# Editing a nanobody against 4a-hydroxytetrahydrobiopterin dehydratase

The target is 4a-hydroxytetrahydrobiopterin dehydratase from Rhodotorula.

Target sequence: MLAHVLSRQHGARVLSSVTQRMSSTSNAALRRQLASPESLEGLQQKGWIVASGPGEGTQKLTRDYKFPNFIEAWGFMSRVAIWAEKLNHHPEWSNVYNRVSIALTTHDEGNRLTALDVKMADRIEQLAGEQAS

Starting nanobody, numbered sequentially along the chain: DVQLQASGGGSVQAGGSLRLSCVASQNIFDFLVMGWYRQVPGSQRERVALISLTVTGYAGSVEGRFTISRDNAKNSIYLQMNNLKPEDSAVYYCRADDDGPYWGQGTQVTVSS

Modelled complex:
């Protein structure tokens, strides 16, 4: 029992931990990597705005979305929330009826834009596209 | 159908100022993003300044010199361009985004040395 329980916990934790640690390490590395101008330009082409943040040298990556009604906006927000938790990267955001405003920044990089902000924005774009179809 | 009418272009000496205006045919509160783009012959249109309900954003080459603003009562956005340089010479276009992009007609800005 002890050897089997330890083996199962060790093996399961190793597979789960490797998958989670590889994912977390990848996201952790992206959180410390400033966003490239090319990646930001790609997002700006889709309607994202790089705006000044509240302090000197800070930035936010922002996008507004409009849906047919609140049900669709809430469904979109629910999917974004799940992915924000999966990536351990949560937006500043608001919703008024059918409009959703999203802002991304990396707080522990001095509220600058990182590759993780770009990764989260790309996922949000994918979710918005799936919502429209 | 959305109509955007840009105006305020002209010729000015380097260091001078101009104010561009763009009037929309509908309530601009309905647009997700509005803004100004510019184009010199032989180049792609480049983003100059954008405004949403919550934020503004600028190209690095104009930040600190240009200011975008909106007046919902007049269904208008503006671009105040200060300390103009010859490289700011271009045709300026107003754009609005909703269910698709809408473009205004261009207005020429010419900055002489």

Every structure and binding effect described here is a computational prediction rather than a measurement.

## Variant 1

Problem: Is the nanobody predicted to be a worse binder after Thr56→Ile in CDR2?

Solution: Yes, it is predicted to bind worse. Thr56 only brushes the target's strand from Ile49 to Ser52, and with isoleucine the complex cannot be placed reliably. A longer side chain may fit poorly here.

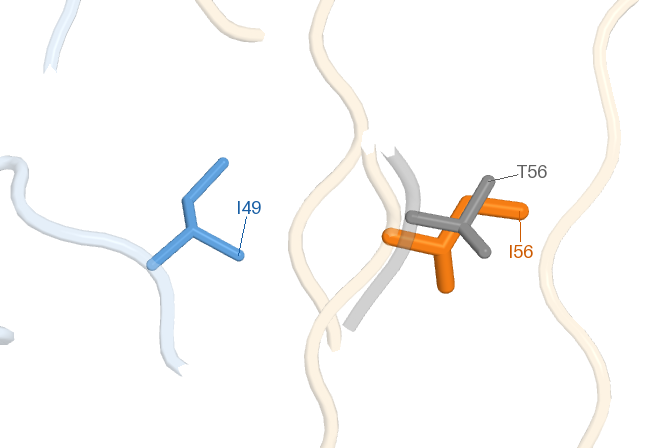
Thr56→Ile near the target's Ile49, with the old side chain gray, the new one orange and target residues blue. Only one of the repeated predictions is pictured each time, with dashes for its possible hydrogen bonds; the text goes by what most predictions agree on, which may be fewer bonds.

## Variant 2

Problem: Do Val33→Asn in CDR1 and Thr56→Met in CDR2 bring a predicted gain in affinity?

Solution: No, they reduce predicted affinity. Val33 rests against the target's Ile49, whereas Asn33 only grazes Gly47. Met56 skims the same strand as threonine did. Losing a hydrophobic contact is a plausible cost, though either edit could be responsible.

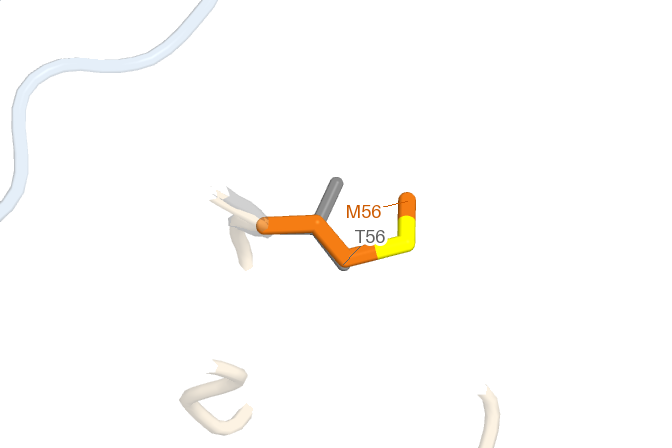
Thr56→Met, with no target residue close enough to draw.

## Variant 3

Problem: What's the predicted binding verdict on Leu32→Asn in CDR1 with Val55→Leu in CDR2?

Solution: Unfavorable: much weaker predicted binding. Leu32 lies across the target's Asp64, Tyr65 and Lys66, and Val55 against Ile49, Ala51 and Thr62. The variant has no trustworthy binding geometry. Making one hydrophobic contact polar while enlarging another may disturb both.

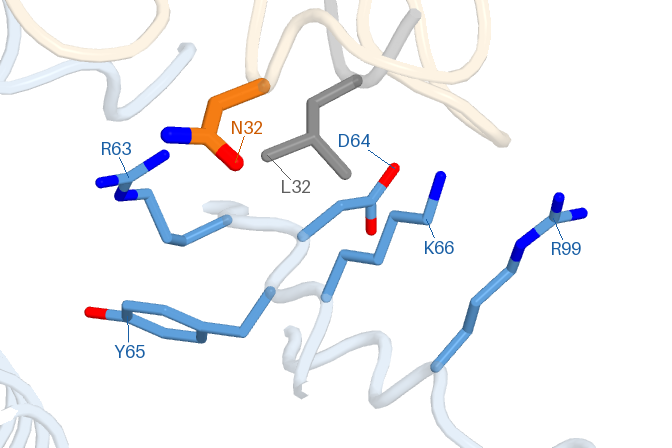
Leu32→Asn beside the target's Arg63, Asp64, Tyr65, Lys66 and Arg99.

## Variant 4

Problem: What do Leu50→Ile and Ser52→Asn, both in CDR2, do to modelled binding?

Solution: They severely impair it. Leu50 sits against the target's Ile49, while the binder's Ser52 lightly touches Ile49 and Asp64. The variant's placement is uncertain, so no new contacts show whether the shifted branch or the larger amide is to blame.

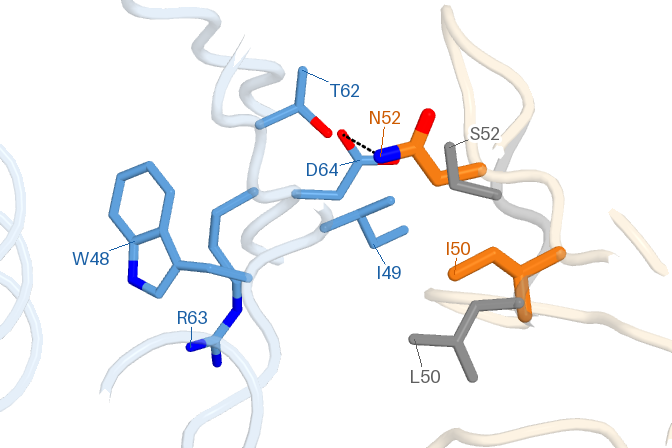
Leu50→Ile and Ser52→Asn near the target's Trp48, Ile49, Thr62, Arg63 and Asp64.

## Variant 5

Problem: Is the nanobody expected to bind worse after Phe31→Leu in CDR1 plus Leu53→Phe and Gly57→Asp in CDR2?

Solution: Yes, it is expected to bind far worse. Phe31 grazes the target's Arg99, Leu53 leans on it, and Gly57 skims Ile49 and Val50. No convincing complex emerges. Added bulk or lost glycine flexibility could matter, but the edits cannot be separated.

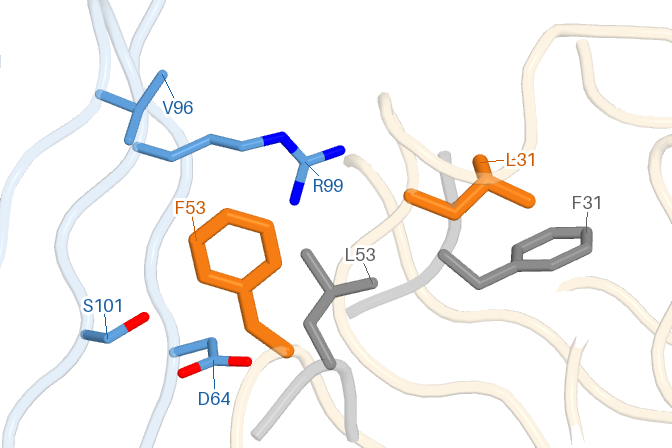
Phe31→Leu and Leu53→Phe near the target's Asp64, Val96, Arg99 and Ser101.

## Variant 6

Problem: Is Asp97→Leu in CDR3 predicted to be a gain-of-affinity edit?

Solution: Yes, predicted affinity improves greatly, and this becomes the best design so far. Asp97 has no consistent partner, while Leu97 lightly touches the target's Gln44, Gln45, Lys46 and Gly47, where a helix ends. The binder's framework Arg47 gains a hydrogen bond to Gln44, although its Val33 loses Ile49 and its Asp98 loses a salt bridge to Lys66.

Such light contact hardly explains so large a gain. Replacing an unpaired charge, which is costly to shield from water, may let CDR3 settle closer.

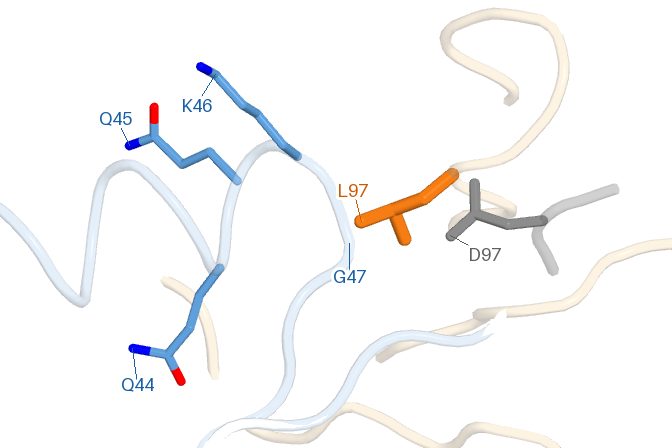
Asp97→Leu beside the target's Gln44, Gln45, Lys46 and Gly47.

## Variant 7

Problem: What's the computed binding verdict on Leu32→Ile, Ser52→Asp and Val55→Glu?

Solution: Unfavorable: much weaker computed binding. Ile32 trades the target's Tyr65 for Arg99, and Glu55 gives up Thr62 while forming a salt bridge with Lys60. In the best design so far, the binder's Ser52 hydrogen-bonds to the target's Asp64. Asp52 bonds to Thr62 instead and puts its negative charge beside Asp64. That repulsion is a likely contributor, though it is not tested alone.

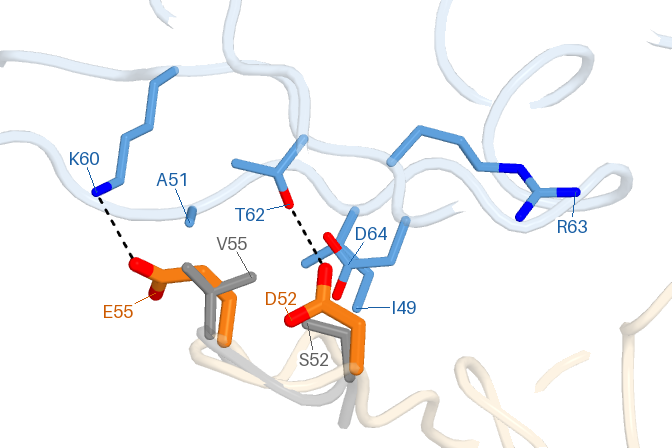
Ser52→Asp and Val55→Glu near the target's Ile49, Ala51, Lys60, Thr62, Arg63 and Asp64.

## Variant 8

Problem: How do Ile51→Asn and Tyr58→Ser in CDR2, with Asp98→Phe in CDR3, affect predicted binding?

Solution: They impair it badly. The original residues only graze the target's Ile49, Val50 and Arg63, respectively, and the variant cannot be positioned with confidence. Those slight contacts do not explain the drop. Ile51 and Tyr58 may help hold CDR2 in shape.

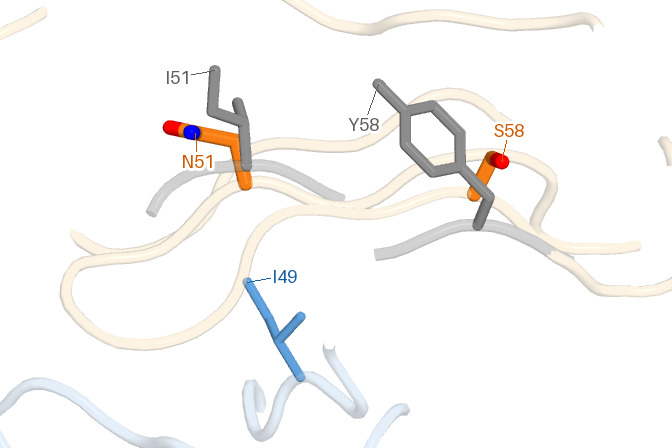
Ile51→Asn and Tyr58→Ser near the target's Ile49, with the variant laid onto the earlier design's pose.

## Variant 9

Problem: Does Thr56→Val make the nanobody a worse binder in the model?

Solution: No, it is predicted to bind about the same, and the edit is not kept. Both residues brush the target's Ile49, Val50 and Ala51. Valine is close to threonine in size and shape, which suggests that size matters more here than the hydroxyl.

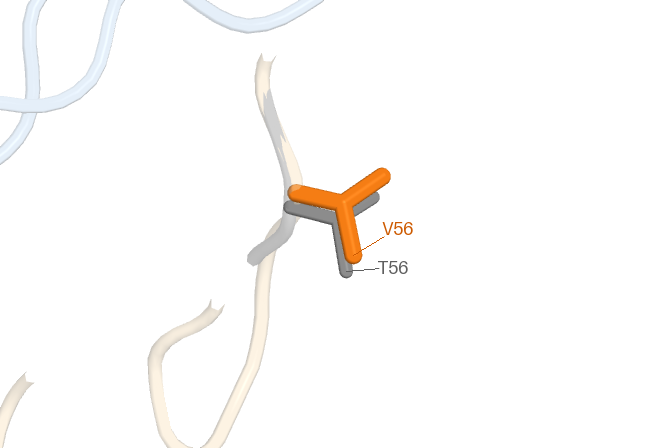
Thr56→Val, with no target residue near enough to show.

## Variant 10

Problem: Do Val55→Ala and Thr56→Val together raise predicted affinity?

Solution: Yes, predicted affinity improves, and both edits carry forward. Val55 contacts the target's Ile49, Ala51 and Thr62, whereas Ala55 retains only Thr62. Position 56 keeps its light contacts. The binder's Thr54 gains a hydrogen bond to Asp64, and its Asp98 a salt bridge to Arg63.

Since Thr56→Val alone changes little, alanine is the likelier source of the gain. Its small side chain may let CDR2 approach the target's strands more closely.

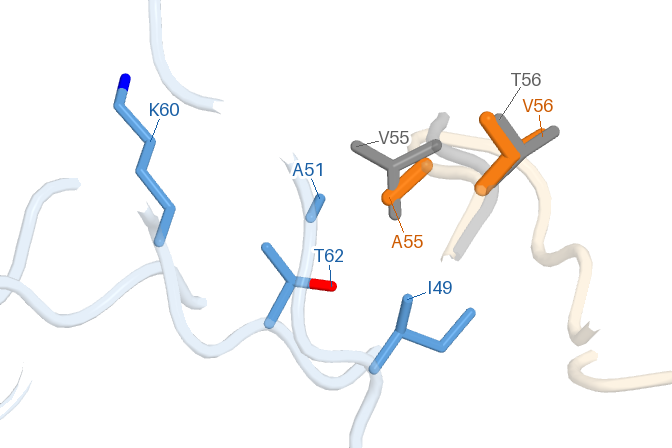
Val55→Ala and Thr56→Val near the target's Ile49, Ala51, Lys60 and Thr62.

## Variant 11

Problem: What's the predicted binding verdict on Val56→Thr with Leu97→Ser?

Solution: Unfavorable: weaker predicted binding. Thr56 grazes much the same strand as valine, but Ser97 loses leucine's touch on the target's Gln44, Gln45 and Gly47. Polar contacts rearrange, and the binder's Leu32 slips off Tyr65 and Lys66.

Threonine and valine were interchangeable earlier, so suspicion falls on Ser97. Being uncharged is apparently not enough at this position, and leucine's hydrophobic bulk may count too.

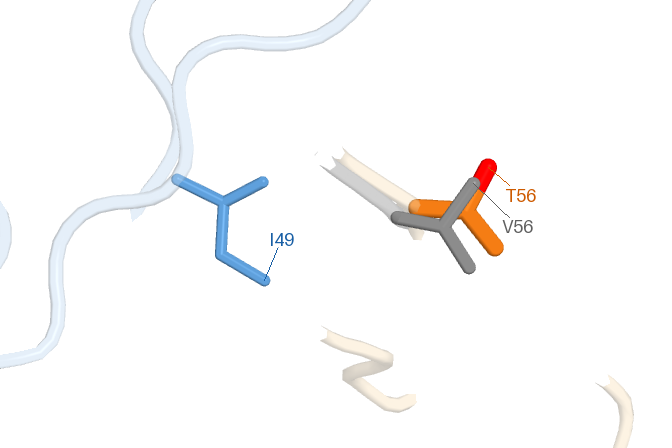
Val56→Thr near the target's Ile49.

## Variant 12

Problem: What do Leu32→Phe, Ser52→Asp and Tyr58→Leu do to modelled binding?

Solution: They sharply impair it. The edits replace Leu32 on the target's Asp64 to Lys66 stretch, Ser52 with its hydrogen bond to Asp64, and Tyr58 at the edge of Val50. No dependable complex results. Charge repulsion at position 52 is again plausible, but the other edits may contribute.

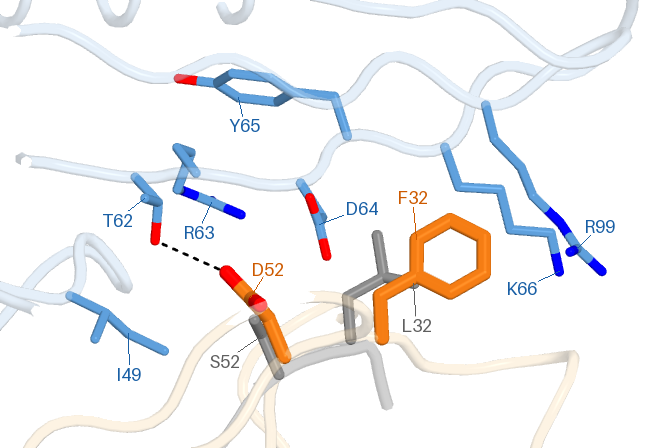
Leu32→Phe and Ser52→Asp near the target's Ile49, Thr62 to Lys66, and Arg99.

## Variant 13

Problem: Is the nanobody expected to be a worse binder after Leu53→Asn?

Solution: No, it is expected to bind about the same, so Leu53 stays. Leucine leans on the target's Arg99, while asparagine only brushes Arg99 and Asp64. That hydrophobic contact seems to contribute little.

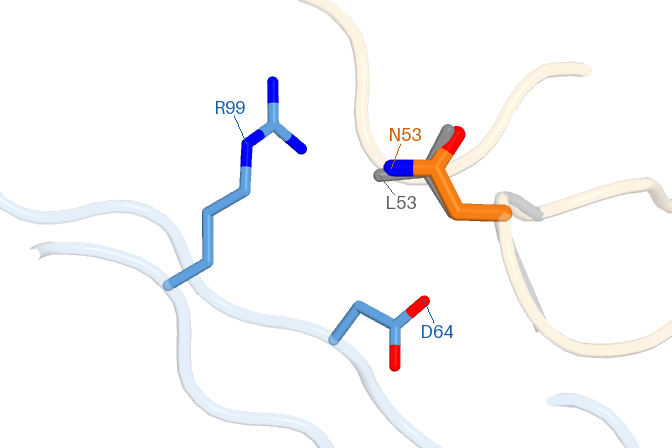
Leu53→Asn beside the target's Asp64 and Arg99.

## Variant 14

Problem: Do Phe29→Leu in CDR1, Thr54→Asn in CDR2 and Pro101→Asp in CDR3 bring a computed gain in affinity?

Solution: Yes, computed affinity improves, and all three edits are kept. Thr54 hydrogen-bonds to the target's Asp64, and Asn54 reaches both Asp64 and Ser101. Position 29 still just grazes Arg99, and the binder's position 101 makes no lasting contact before or after.

Elsewhere, the binder's Arg95 gains a hydrogen bond to the backbone of Gln45, and its Asp30 exchanges a salt bridge with Lys66 for a backbone hydrogen bond. The Ser52 bond to Asp64 and the Asp98 bridge to Arg63 disappear. Asparagine's amide, able to both donate and accept hydrogen bonds, is an appealing explanation, but no variant isolates it.

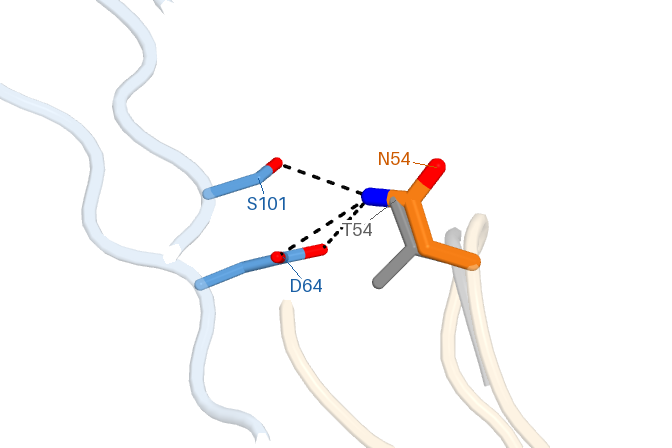
Thr54→Asn beside the target's Asp64 and Ser101.

## Variant 15

Problem: What's the predicted binding verdict on Asp30→Trp and Leu32→Tyr in CDR1?

Solution: Unfavorable: weaker predicted binding. Trp30 only grazes the target's Lys66, without the backbone hydrogen bond that Asp30 makes. Leu32 rests on Asp64 and Tyr65, whereas Tyr32 merely skims Arg63 and Asp64. Although the binder's Val33 regains Ile49, the rings may be too bulky for CDR1 to lie snugly.

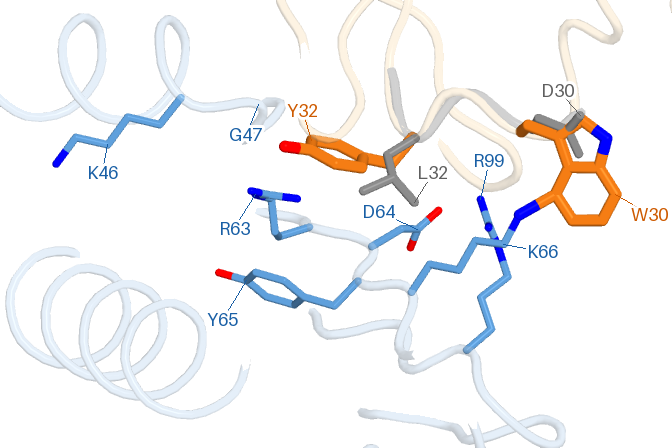
Asp30→Trp and Leu32→Tyr near the target's Lys46, Gly47, Arg63 to Lys66, and Arg99.

## Variant 16

Problem: How do Leu32→Ile, Ser52→Tyr and Leu97→Phe affect predicted binding?

Solution: They greatly impair it. Leu32 rests on the target's Asp64 and Tyr65, Ser52 brushes Ile49 and Asp64, and Leu97 touches Lys46 and Gly47. The variant has no reliable placement. Crowding by the new rings is possible, but no single edit can be blamed.

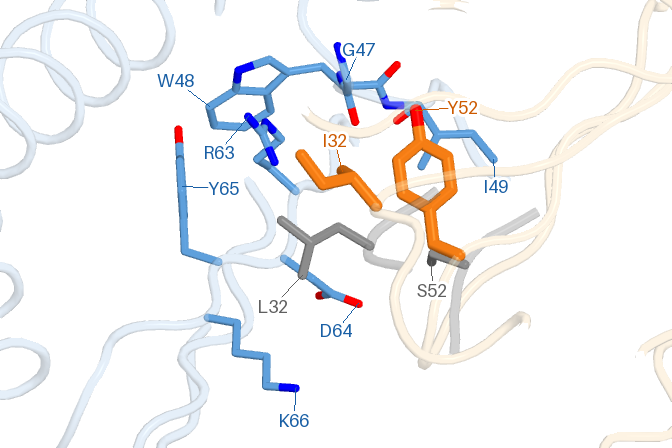
Leu32→Ile and Ser52→Tyr near the target's Gly47 to Ile49 and Arg63 to Lys66.

## What this target wants

The best design overall is variant 14, which carries Phe29→Leu, Thr54→Asn, Val55→Ala, Thr56→Val, Asp97→Leu and Pro101→Asp. It is predicted to bind far better than the starting nanobody, with a confidently modelled interface.

Final sequence: DVQLQASGGGSVQAGGSLRLSCVASQNILDFLVMGWYRQVPGSQRERVALISLNAVGYAGSVEGRFTISRDNAKNSIYLQMNNLKPEDSAVYYCRALDDGDYWGQGTQVTVSS

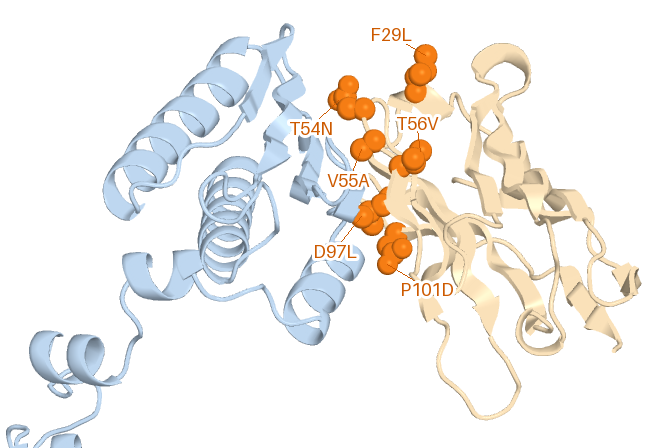
The final complex, with the target pale blue, the binder pale orange and the side chains that differ from the start as orange spheres.

At the target's helix, the predictions favor leucine at binder position 97, the clearest single gain. Nearby, the binder's Arg47 pairs with Glu41 and Gln44, Arg95 bonds to the backbone of Gln45, and Val33 rests on Gly47. Neither arginine was varied.

Along the target's strands, the predictions favor modest hydrophobic side chains: Leu32 on Asp64 and Tyr65, Leu50 on Ile49, and a small Ala55 on Ile49 and Thr62. Polar contacts complete the interface, with Asn54 bonding to Asp64 and Ser101, and Asp30 making a backbone hydrogen bond to Lys66. Position 53 accepts leucine or asparagine, and position 56 threonine or valine.

The predictions argue against a longer side chain at position 56 and against aspartate or serine at 97. They also disfavor replacing Leu32, enlarging position 55, and putting a negative charge or a larger residue at 52 beside the target's Asp64, although those warnings come only from combined edits.